Target, a putative acetyltransferase from Alphaproteobacteria: MLLPLLRQTTPSDWPGLDTLYGDAFPDEELRPLVKDLLEFDRGILSILAEQEGAICGHVIFTMCPVGDEKAAVAALLGPLAVSPSQQCTGIGTALVREGFEQGKAASASIALVLGDPAYYGRFGFTAERRIDPPFPLPEEWTGAWQSVRLSGDGNAPIGPLQVPAPWDKKTYWQP

Starting binder, a nanobody (VHH) of 113 residues: QVQLQESGGGLVQAGGSLRLSCAASGNTSNINGYGWYRQAPGKEREFVAAIMLFSFKVYADSVKGRFTISRDNAKNTVYLQMNSLKPEDTAVYYCASRGLEYWGQGTQVTVSS

Computed backbone of the complex, before any changes:
């Protein structure tokens, strides 16, 4: 098993990312969100995994302010894509861990995710009660809104998550 | 302008199965998730299941293990496979999408004992 190369995305990576998302999420259309985030660029941490010259994974972390704070203290995880042929080989873990390090280096103190607790719990994510999602979640989804501290100092952020325009759509936060 | 149309409801005996469909038409380019809700006579509408962004699936506790949500992106259709049906599942089932902005007209499911 070869270790994947992790690197920042460039615009020339789009054809490989287009293929990755089509393969990883055949029953939904995520490529417009990914494209909008990459084109937005400001505060967008975009990390891909490459193995044997092929893109096999990708993760985006979006740097977001919380409440009245102007500084982007939160790193919102999403999307996370791994090629179906490479799932369960550690690529997703490597991408999330690298995203945590880059988010921390960019001064985020907390990472957030809306996703399956059974998967994300392995990274220390637990239910988030202090930071509000951009749109109200159905009550049954509250366990899926999760956070993990990236630094142990300072006060935990409280208040609404301030997301950039690509994320600021109900369709991403409600059914 | 999105239209959602449910189908597949009907009368079924307890322990039986039904598969509901919800077909989306119109401007579907910004649809990323679907939800199923239900309303029994004299009750408020309640959440049943959703398929969220990144294909994450969420179920109400009362249906976990019995109902399965899935979708077919090529057909702009979401499904609810309902197994081991109980009289308590009797309700009108509604499909919702695009952040709960659009709702179907509903399909009746009746489970006899």
């Amino acid at each position: 098993m070869l270790l994947p190369l992790l690197r920042q995305t460039t615009p020339s990576d789009w054809p490989g990312l287009d293929t990755l998302y089509g393969d990883a999420f055949p029953d939904e259309e995520l490529r417009p969100l990914v494209k909008d985030l990459l084109e937005f660029d400001r505060g967008i941490l975009s990390i891909l995994a490459e193995q044997e010259g092929a893109i096999c994974g990708h993760v985006i972390f979006t740097m977001c302010p919380v409440g009245d704070e102007k500084a982007a203290v939160a790193a919102l995880l999403g999307p996370l894509a791994v090629s179906p042929s490479q799932q369960c080989t550690g690529i997703g873990t490597a991408l999330v861990r690298e995203g945590f390090e880059q988010g921390k280096a960019a001064s985020a103190s907390i990472a957030l995710v809306l996703g399956d607790p059974a998967y994300y719990g392995r990274f220390g994510f637990t239910a988030e009660r202090r930071i509000d999602p951009p749109f109200p979640l159905p009550e049954e989804w509250t366990g899926a809104w999760q956070s993990v501290r990236l630094s142990g100092d300072g006060n935990a952020p409280i208040g609404p998550l301030q997301v950039p325009a690509p994320w600021d759509k109900k369709t991403y936060w409600q059914p | 302008q999105v239209q959602l149309q449910e189908s597949g409801g009907g009368l079924v005996q307890a322990g039986g199965s039904l598969r509901l469909s919800c077909a989306a038409s119109g401007n579907t380019s910004n649809i990323n998730g679907y939800g199923w809700y239900r309303q029994a006579p004299g009750k408020e509408r309640e959440f049943v299941a959703a398929i969220m962004l990144f294909s994450f699936k969420v179920y109400a506790d009362s249906v976990k293990g019995r109902f399965t949500i899935s979708r077919d992106n090529a057909k702009n259709t979401v499904y609810l496979q309902m197994n081991s049906l109980k009289p308590e599942d009797t309700a009108v089932y509604y499909c919702a999408s695009r952040g709960l902005e659009y709702w179907g007209q509903g399909t009746q499911v009746t489970v006899s004992s």

The site comprised the target's Phe25–Leu30 stretch, a surface formed by Gly78, Pro79 and Leu114–Asp116, a patch around Glu140 and Trp141, and the tail from Trp167 to Pro175, where the sequence ends. The binder's CDR2 lay across the middle, CDR1 met Glu29, Thr171 and Tyr172, and CDR3 met Pro175. Residues were numbered sequentially along each chain, not by an antibody scheme.

All structures and effects on binding came from computational prediction, and none was measured. Each trial made one substitution in the current lead, initially the starting binder.

Trial 1. After Gly35→Leu in CDR1, the binder was predicted to hold the target far more loosely than the current lead did. The glycine had only grazed the target's Pro175, and the leucine variant could not be placed on the target with confidence. There may have been no room for a side chain there.

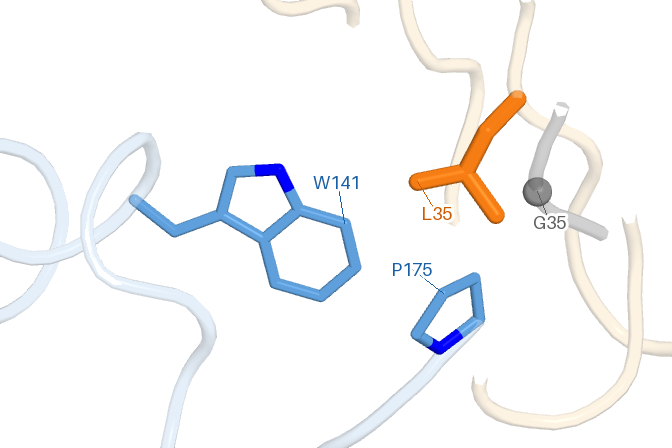
Gly35→Leu near the target's Trp141 and Pro175, with the old side chain gray, the new one orange and target residues blue, as in all close-ups. The close-ups each come from a single predicted structure, whose polar contacts are dashed; the text follows the consensus of the predictions, so the two can differ.

Trial 2. Grafting Gly99→His onto CDR3 of the current lead greatly loosened its predicted grip. The glycine had hydrogen-bonded, backbone to backbone, with the target's Pro175. The histidine variant yielded no reliable arrangement of the complex, so I could only infer that a ring interfered with this close approach of the two chains.

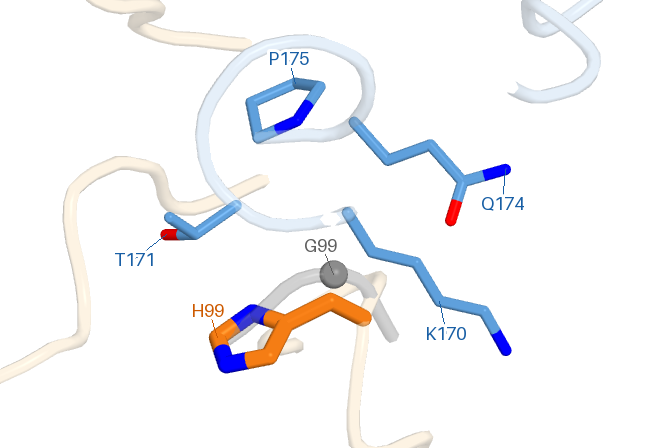
Gly99→His with the target's Lys170, Thr171, Gln174 and Pro175.

Trial 3. For the Asn32→His variant, in CDR1, computed binding was stronger than that of the current lead. Histidine kept the asparagine's hydrogen bond to the target's Glu29 backbone and its packing against Thr171 and Tyr172. Hydrogen bonding to Thr171 disappeared, as did the salt bridge from the binder's Arg71 to the target's Glu28. The ring may have fitted better beside Tyr172, but the contacts alone did not account for the gain. His32 was carried forward.

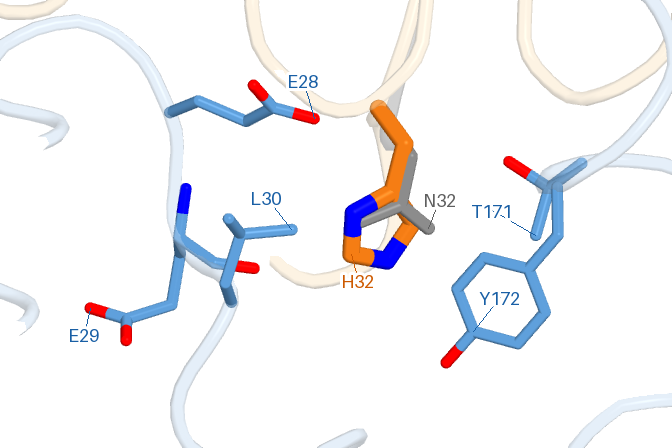
Asn32→His among the target's Glu28, Glu29, Leu30, Thr171 and Tyr172.

Trial 4. After Phe56→Leu in CDR2, the modelled hold was about as tight as the current lead's. Both side chains rested against the target's Gly115, Asp116 and Ala144, with leucine exchanging Pro117 for Leu114, and the binder's Arg71 regained its salt bridge. This patch seemed to accept an aliphatic group as readily as a ring. Phe56 stayed.

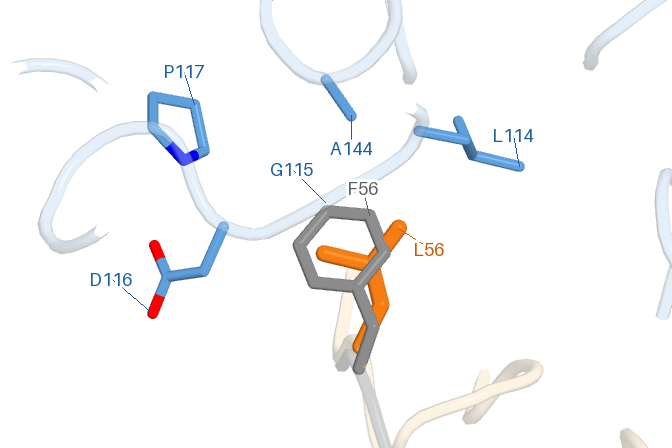
Phe56→Leu against the target's Leu114, Gly115, Asp116, Pro117 and Ala144.

Trial 5. Grafting Arg98→Gly onto CDR3 improved the predicted grip. Arginine and glycine alike only brushed the target's Thr171 and Pro175, and the binder's Leu53 lost its packing against the target's Leu30, so no new contact explained the result. Glycine permits backbone angles that other residues resist, and it may have let the loop settle more easily beside the target's tail. The current lead now carried His32 and Gly98.

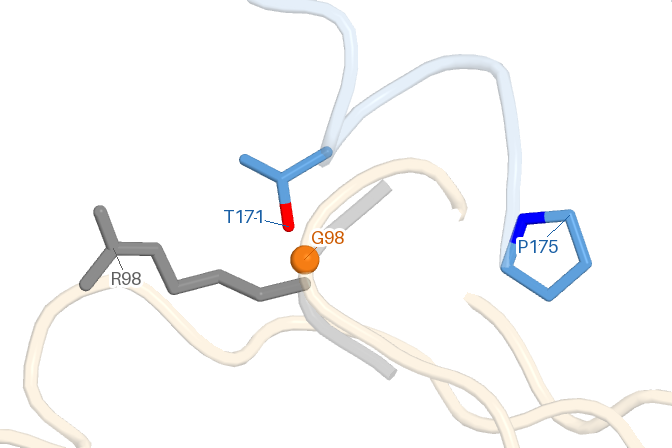
Arg98→Gly near the target's Thr171 and Pro175.

Trial 6. The Ser55→Phe variant, in CDR2, had weaker computed binding than the current lead. Serine had hydrogen-bonded to the target's Glu28 through both backbone and side chain. Phenylalanine kept the backbone bond and leaned on the target's Phe25, but had no hydroxyl to offer. The added hydrophobic contact apparently did not make up for leaving the carboxylate without this partner.

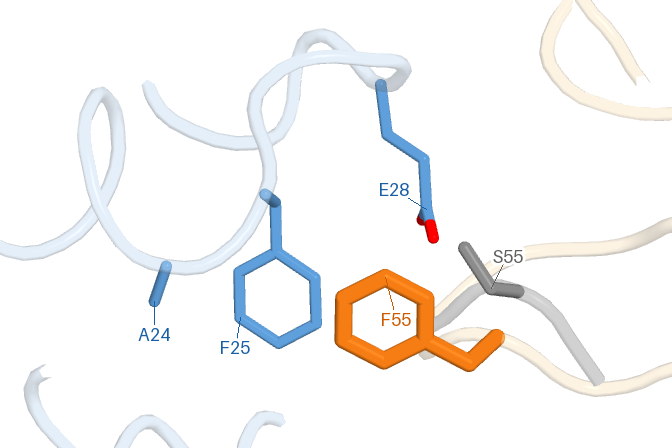
Ser55→Phe with the target's Ala24, Phe25 and Glu28.

Trial 7. After Phe56→Leu, now combined with Gly98, the binder was again expected to hold on about as tightly as the current lead. Leucine still covered the target's Leu114, Gly115 and Ala144 but gave up Asp116. The binder's Leu53 recovered its contact with the target's Leu30, while His32 lost a backbone hydrogen bond to Thr171 that had reappeared in the lead. The substitution was not kept.

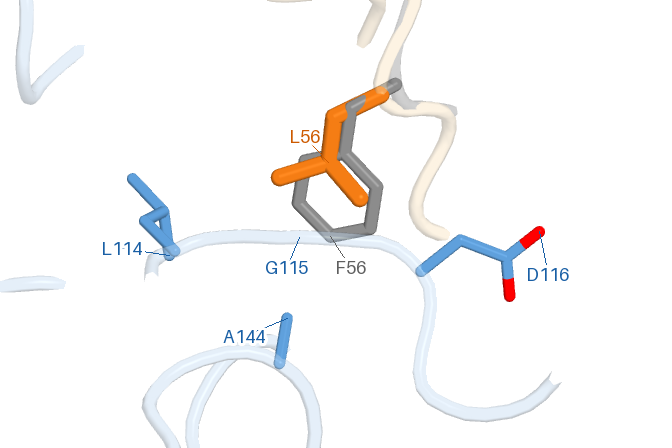
Phe56→Leu beside the target's Leu114, Gly115, Asp116 and Ala144.

Trial 8. Grafting Gly99→Tyr onto the current lead loosened its modelled grip. Tyrosine preserved the backbone bond to the target's Pro175 and added packing against Lys170 and Gln174. Elsewhere, the binder's His32 lost its bond to Thr171, Phe47 left Trp141, and Ala50 left Pro175. The ring seemed to be accommodated at the expense of the surrounding fit, though less disruptively than histidine had been in an earlier lead.

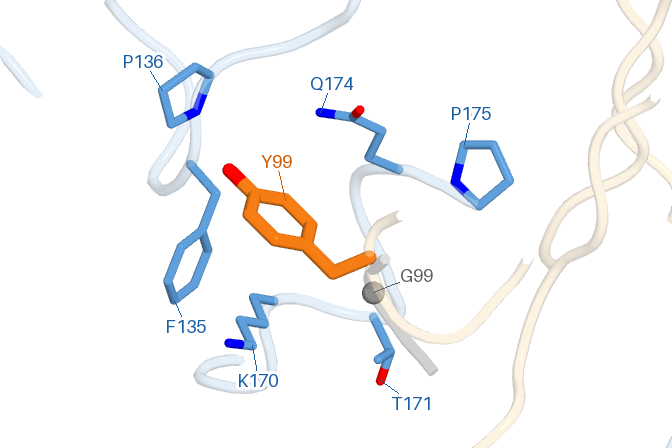
Gly99→Tyr with the target's Phe135, Pro136, Lys170, Thr171, Gln174 and Pro175.

Trial 9. For the Gly98→Leu variant, predicted binding was much weaker than the current lead's. Glycine's faint contact with the target's Thr171 and Pro175 gave way to a complex too uncertain to interpret. Since the longer arginine had allowed a defined complex, size alone was an unlikely cause. Leucine's branched, nonpolar shape may have been harder to accommodate than a flexible chain able to reach solvent.

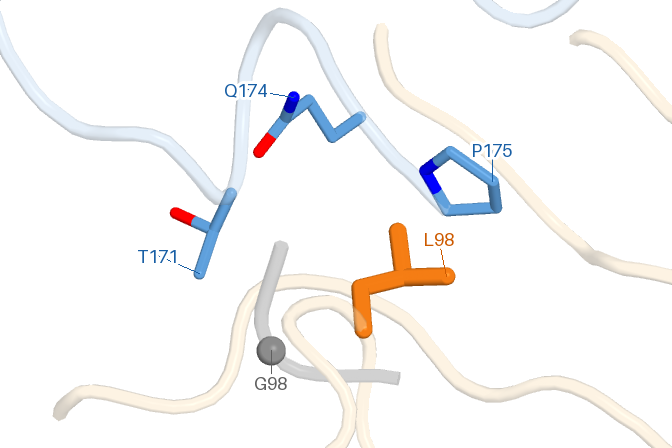
Gly98→Leu near the target's Thr171, Gln174 and Pro175.

Trial 10. After Tyr34→Trp in CDR1, the computed hold was about as tight as the current lead's. Either ring made only marginal contact with the target's Pro175. The binder's His32 gained packing and a hydrogen bond with the target's Glu28, while Phe47 lost Trp141. Position 34 appeared to contribute little directly, and the tyrosine was retained.

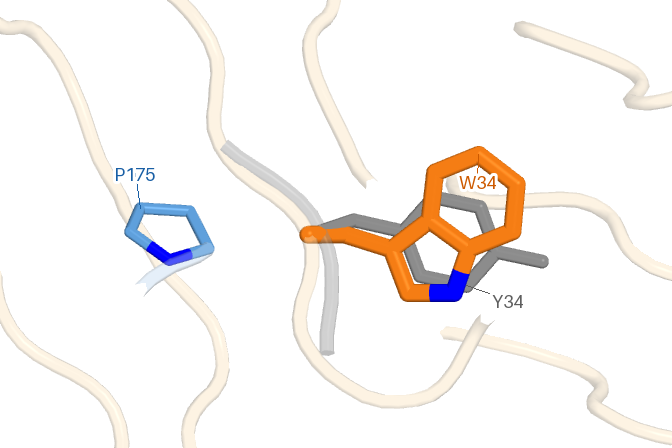
Tyr34→Trp near the target's Pro175.

Trial 11. Grafting Ser55→Ile onto the current lead loosened its predicted grip. Isoleucine lost all of serine's hydrogen bonding to the target's Glu28 and merely skimmed Asp116. The binder's His32 picked up a bond to Glu28 but lost the one to Thr171, and Leu53 came away from Tyr172. Together with the phenylalanine result, this suggested that position 55 needed a small polar partner for Glu28.

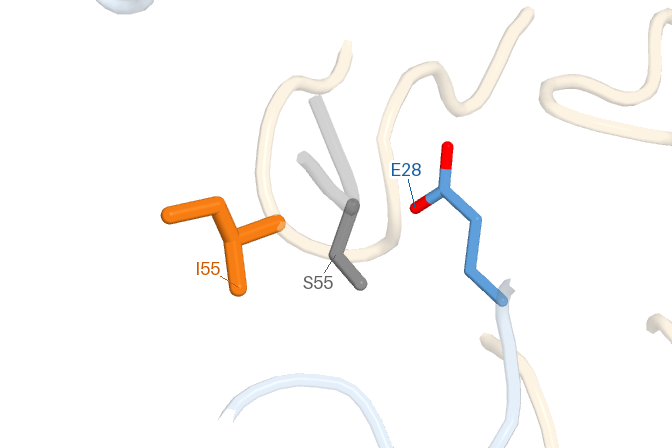
Ser55→Ile beside the target's Glu28.

Trial 12. The Leu53→Tyr variant, in CDR2, had far weaker modelled binding than the current lead. Tyrosine kept leucine's packing against the target's Tyr172, reached Leu30 and hydrogen-bonded to the Tyr172 backbone. However, the binder's neighbouring Phe54 lost contact with the target's Gly78, and Phe47 with Trp141. The larger ring may have levered CDR2 out of its seat, although these changes seemed small for so large a drop.

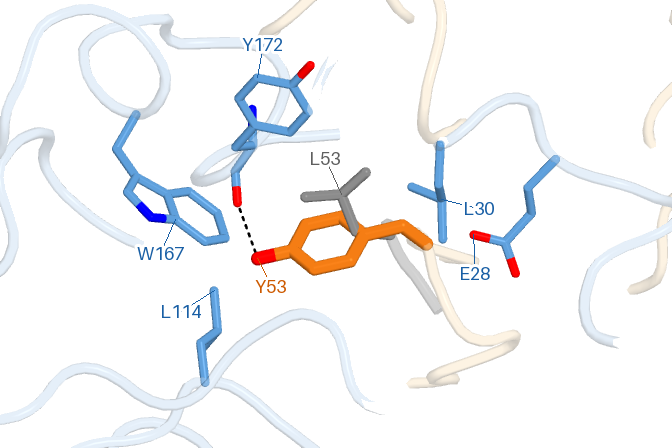
Leu53→Tyr among the target's Glu28, Leu30, Leu114, Trp167 and Tyr172.

Trial 13. After Gly99→Asp, the binder was predicted to hold the target far more loosely than the current lead did. Its backbone now bonded to the target's Gln174 as well as Pro175, but the binder's His32, Phe47 and Ala50 lost the same contacts as with tyrosine. A negative charge close to the target's chain end may have added a penalty. With histidine, tyrosine and aspartate all unfavorable, the simplest inference was that this position was best left without a side chain.

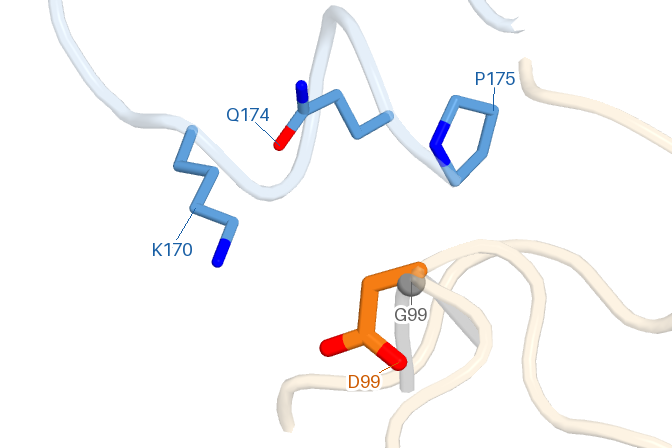
Gly99→Asp with the target's Lys170, Gln174 and Pro175, the old binder laid onto the new pose.

Trial 14. Grafting His32→Val onto the current lead left its computed grip essentially unchanged. Valine packed against the target's Thr171 and Tyr172 as histidine had, without the backbone hydrogen bond to Thr171. This suggested that packing mattered more here than hydrogen bonding, and that a ring was not required. His32 remained.

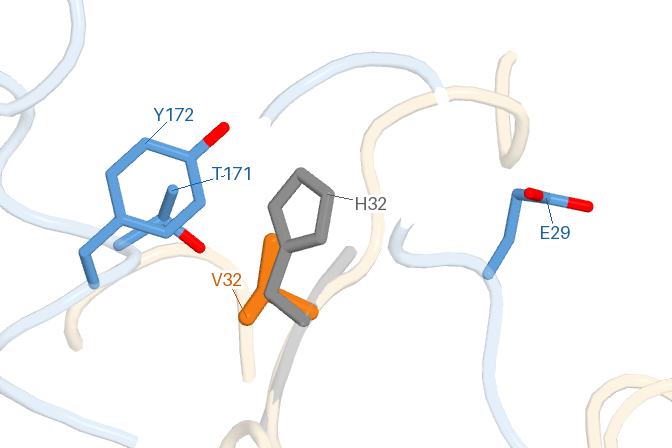
His32→Val with the target's Glu29, Thr171 and Tyr172.

Trial 15. For the Gly35→His variant, predicted binding was far weaker than the current lead's. Where glycine had hardly reached the target, histidine packed against Pro138 and Trp141 and hydrogen-bonded to Glu140 and the Pro175 backbone. Meanwhile the binder's Phe47 lost Trp141, Ala50 lost Pro175, and His32 lost its bond to Thr171. As with leucine, I inferred that the side chain took up space the target needed, an effect its own contacts could not offset.

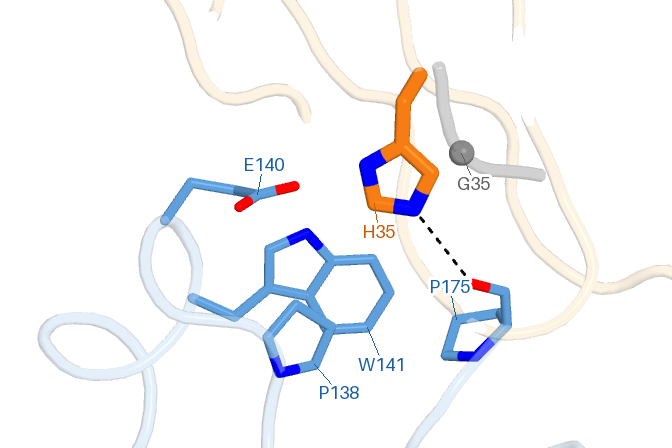
Gly35→His among the target's Pro138, Glu140, Trp141 and Pro175.

Trial 16. After Ser97→Asn in CDR3, the modelled hold was much looser than the current lead's. Neither residue did more than graze the target's Pro175. Other contacts shifted: the binder's His32 traded packing on Thr171 for Leu30, Met52 traded Gln174 for Leu114, and Phe47 left Trp141. The larger amide may have nudged the target's tail out of position, but its own contacts did not explain the loss.

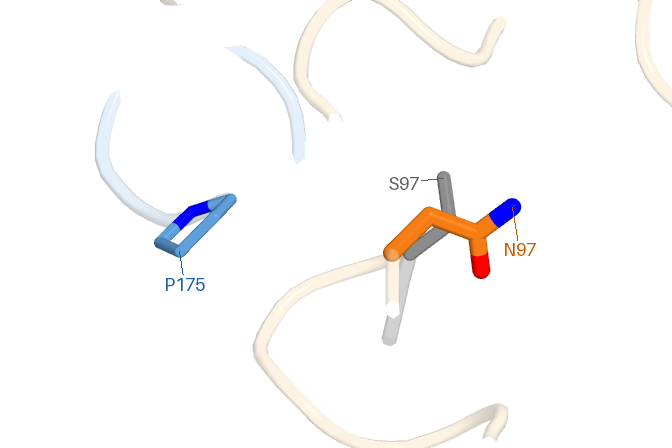
Ser97→Asn near the target's Pro175.

The best design overall combined Asn32→His and Arg98→Gly. It was predicted to bind far more strongly than the starting binder, through a confidently modelled interface.

Final binder: QVQLQESGGGLVQAGGSLRLSCAASGNTSNIHGYGWYRQAPGKEREFVAAIMLFSFKVYADSVKGRFTISRDNAKNTVYLQMNSLKPEDTAVYYCASGGLEYWGQGTQVTVSS

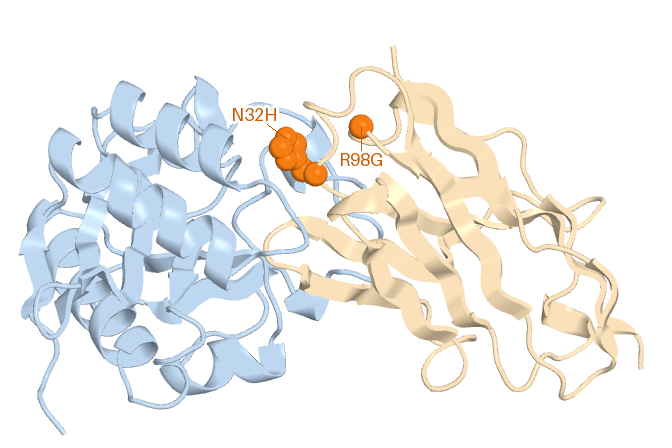
The whole final complex, with the target pale blue, the binder pale orange and the side chains that differ from the start as orange spheres.

The predictions favored a hydrophobic CDR2 with polar anchors alongside. The binder's Phe54 sat against the target's Phe25, Leu30, Gly78 and Pro79, while Phe47, Ala50, Met52 and Val58 surrounded the target's Trp141, although none of these binder residues was varied. Position 53 did better with leucine than tyrosine beside the target's Tyr172, and position 56 accepted phenylalanine or leucine near Leu114. The target's Glu28 was best served by the small hydroxyl of the binder's Ser55, accompanied by a salt bridge from Arg71. Position 32 called for a side chain that packed against the target's Thr171 and Tyr172, with histidine and valine about equal.

Around the target's Pro175, the predictions favored open space and backbone hydrogen bonds from the binder's Gly99 and Leu100. That meant glycine at binder positions 35, 98 and 99, and serine at 97. The changes to avoid were larger side chains at those positions, even ones that made new contacts, along with a hydrophobic residue at 55 or a bulky ring at 53.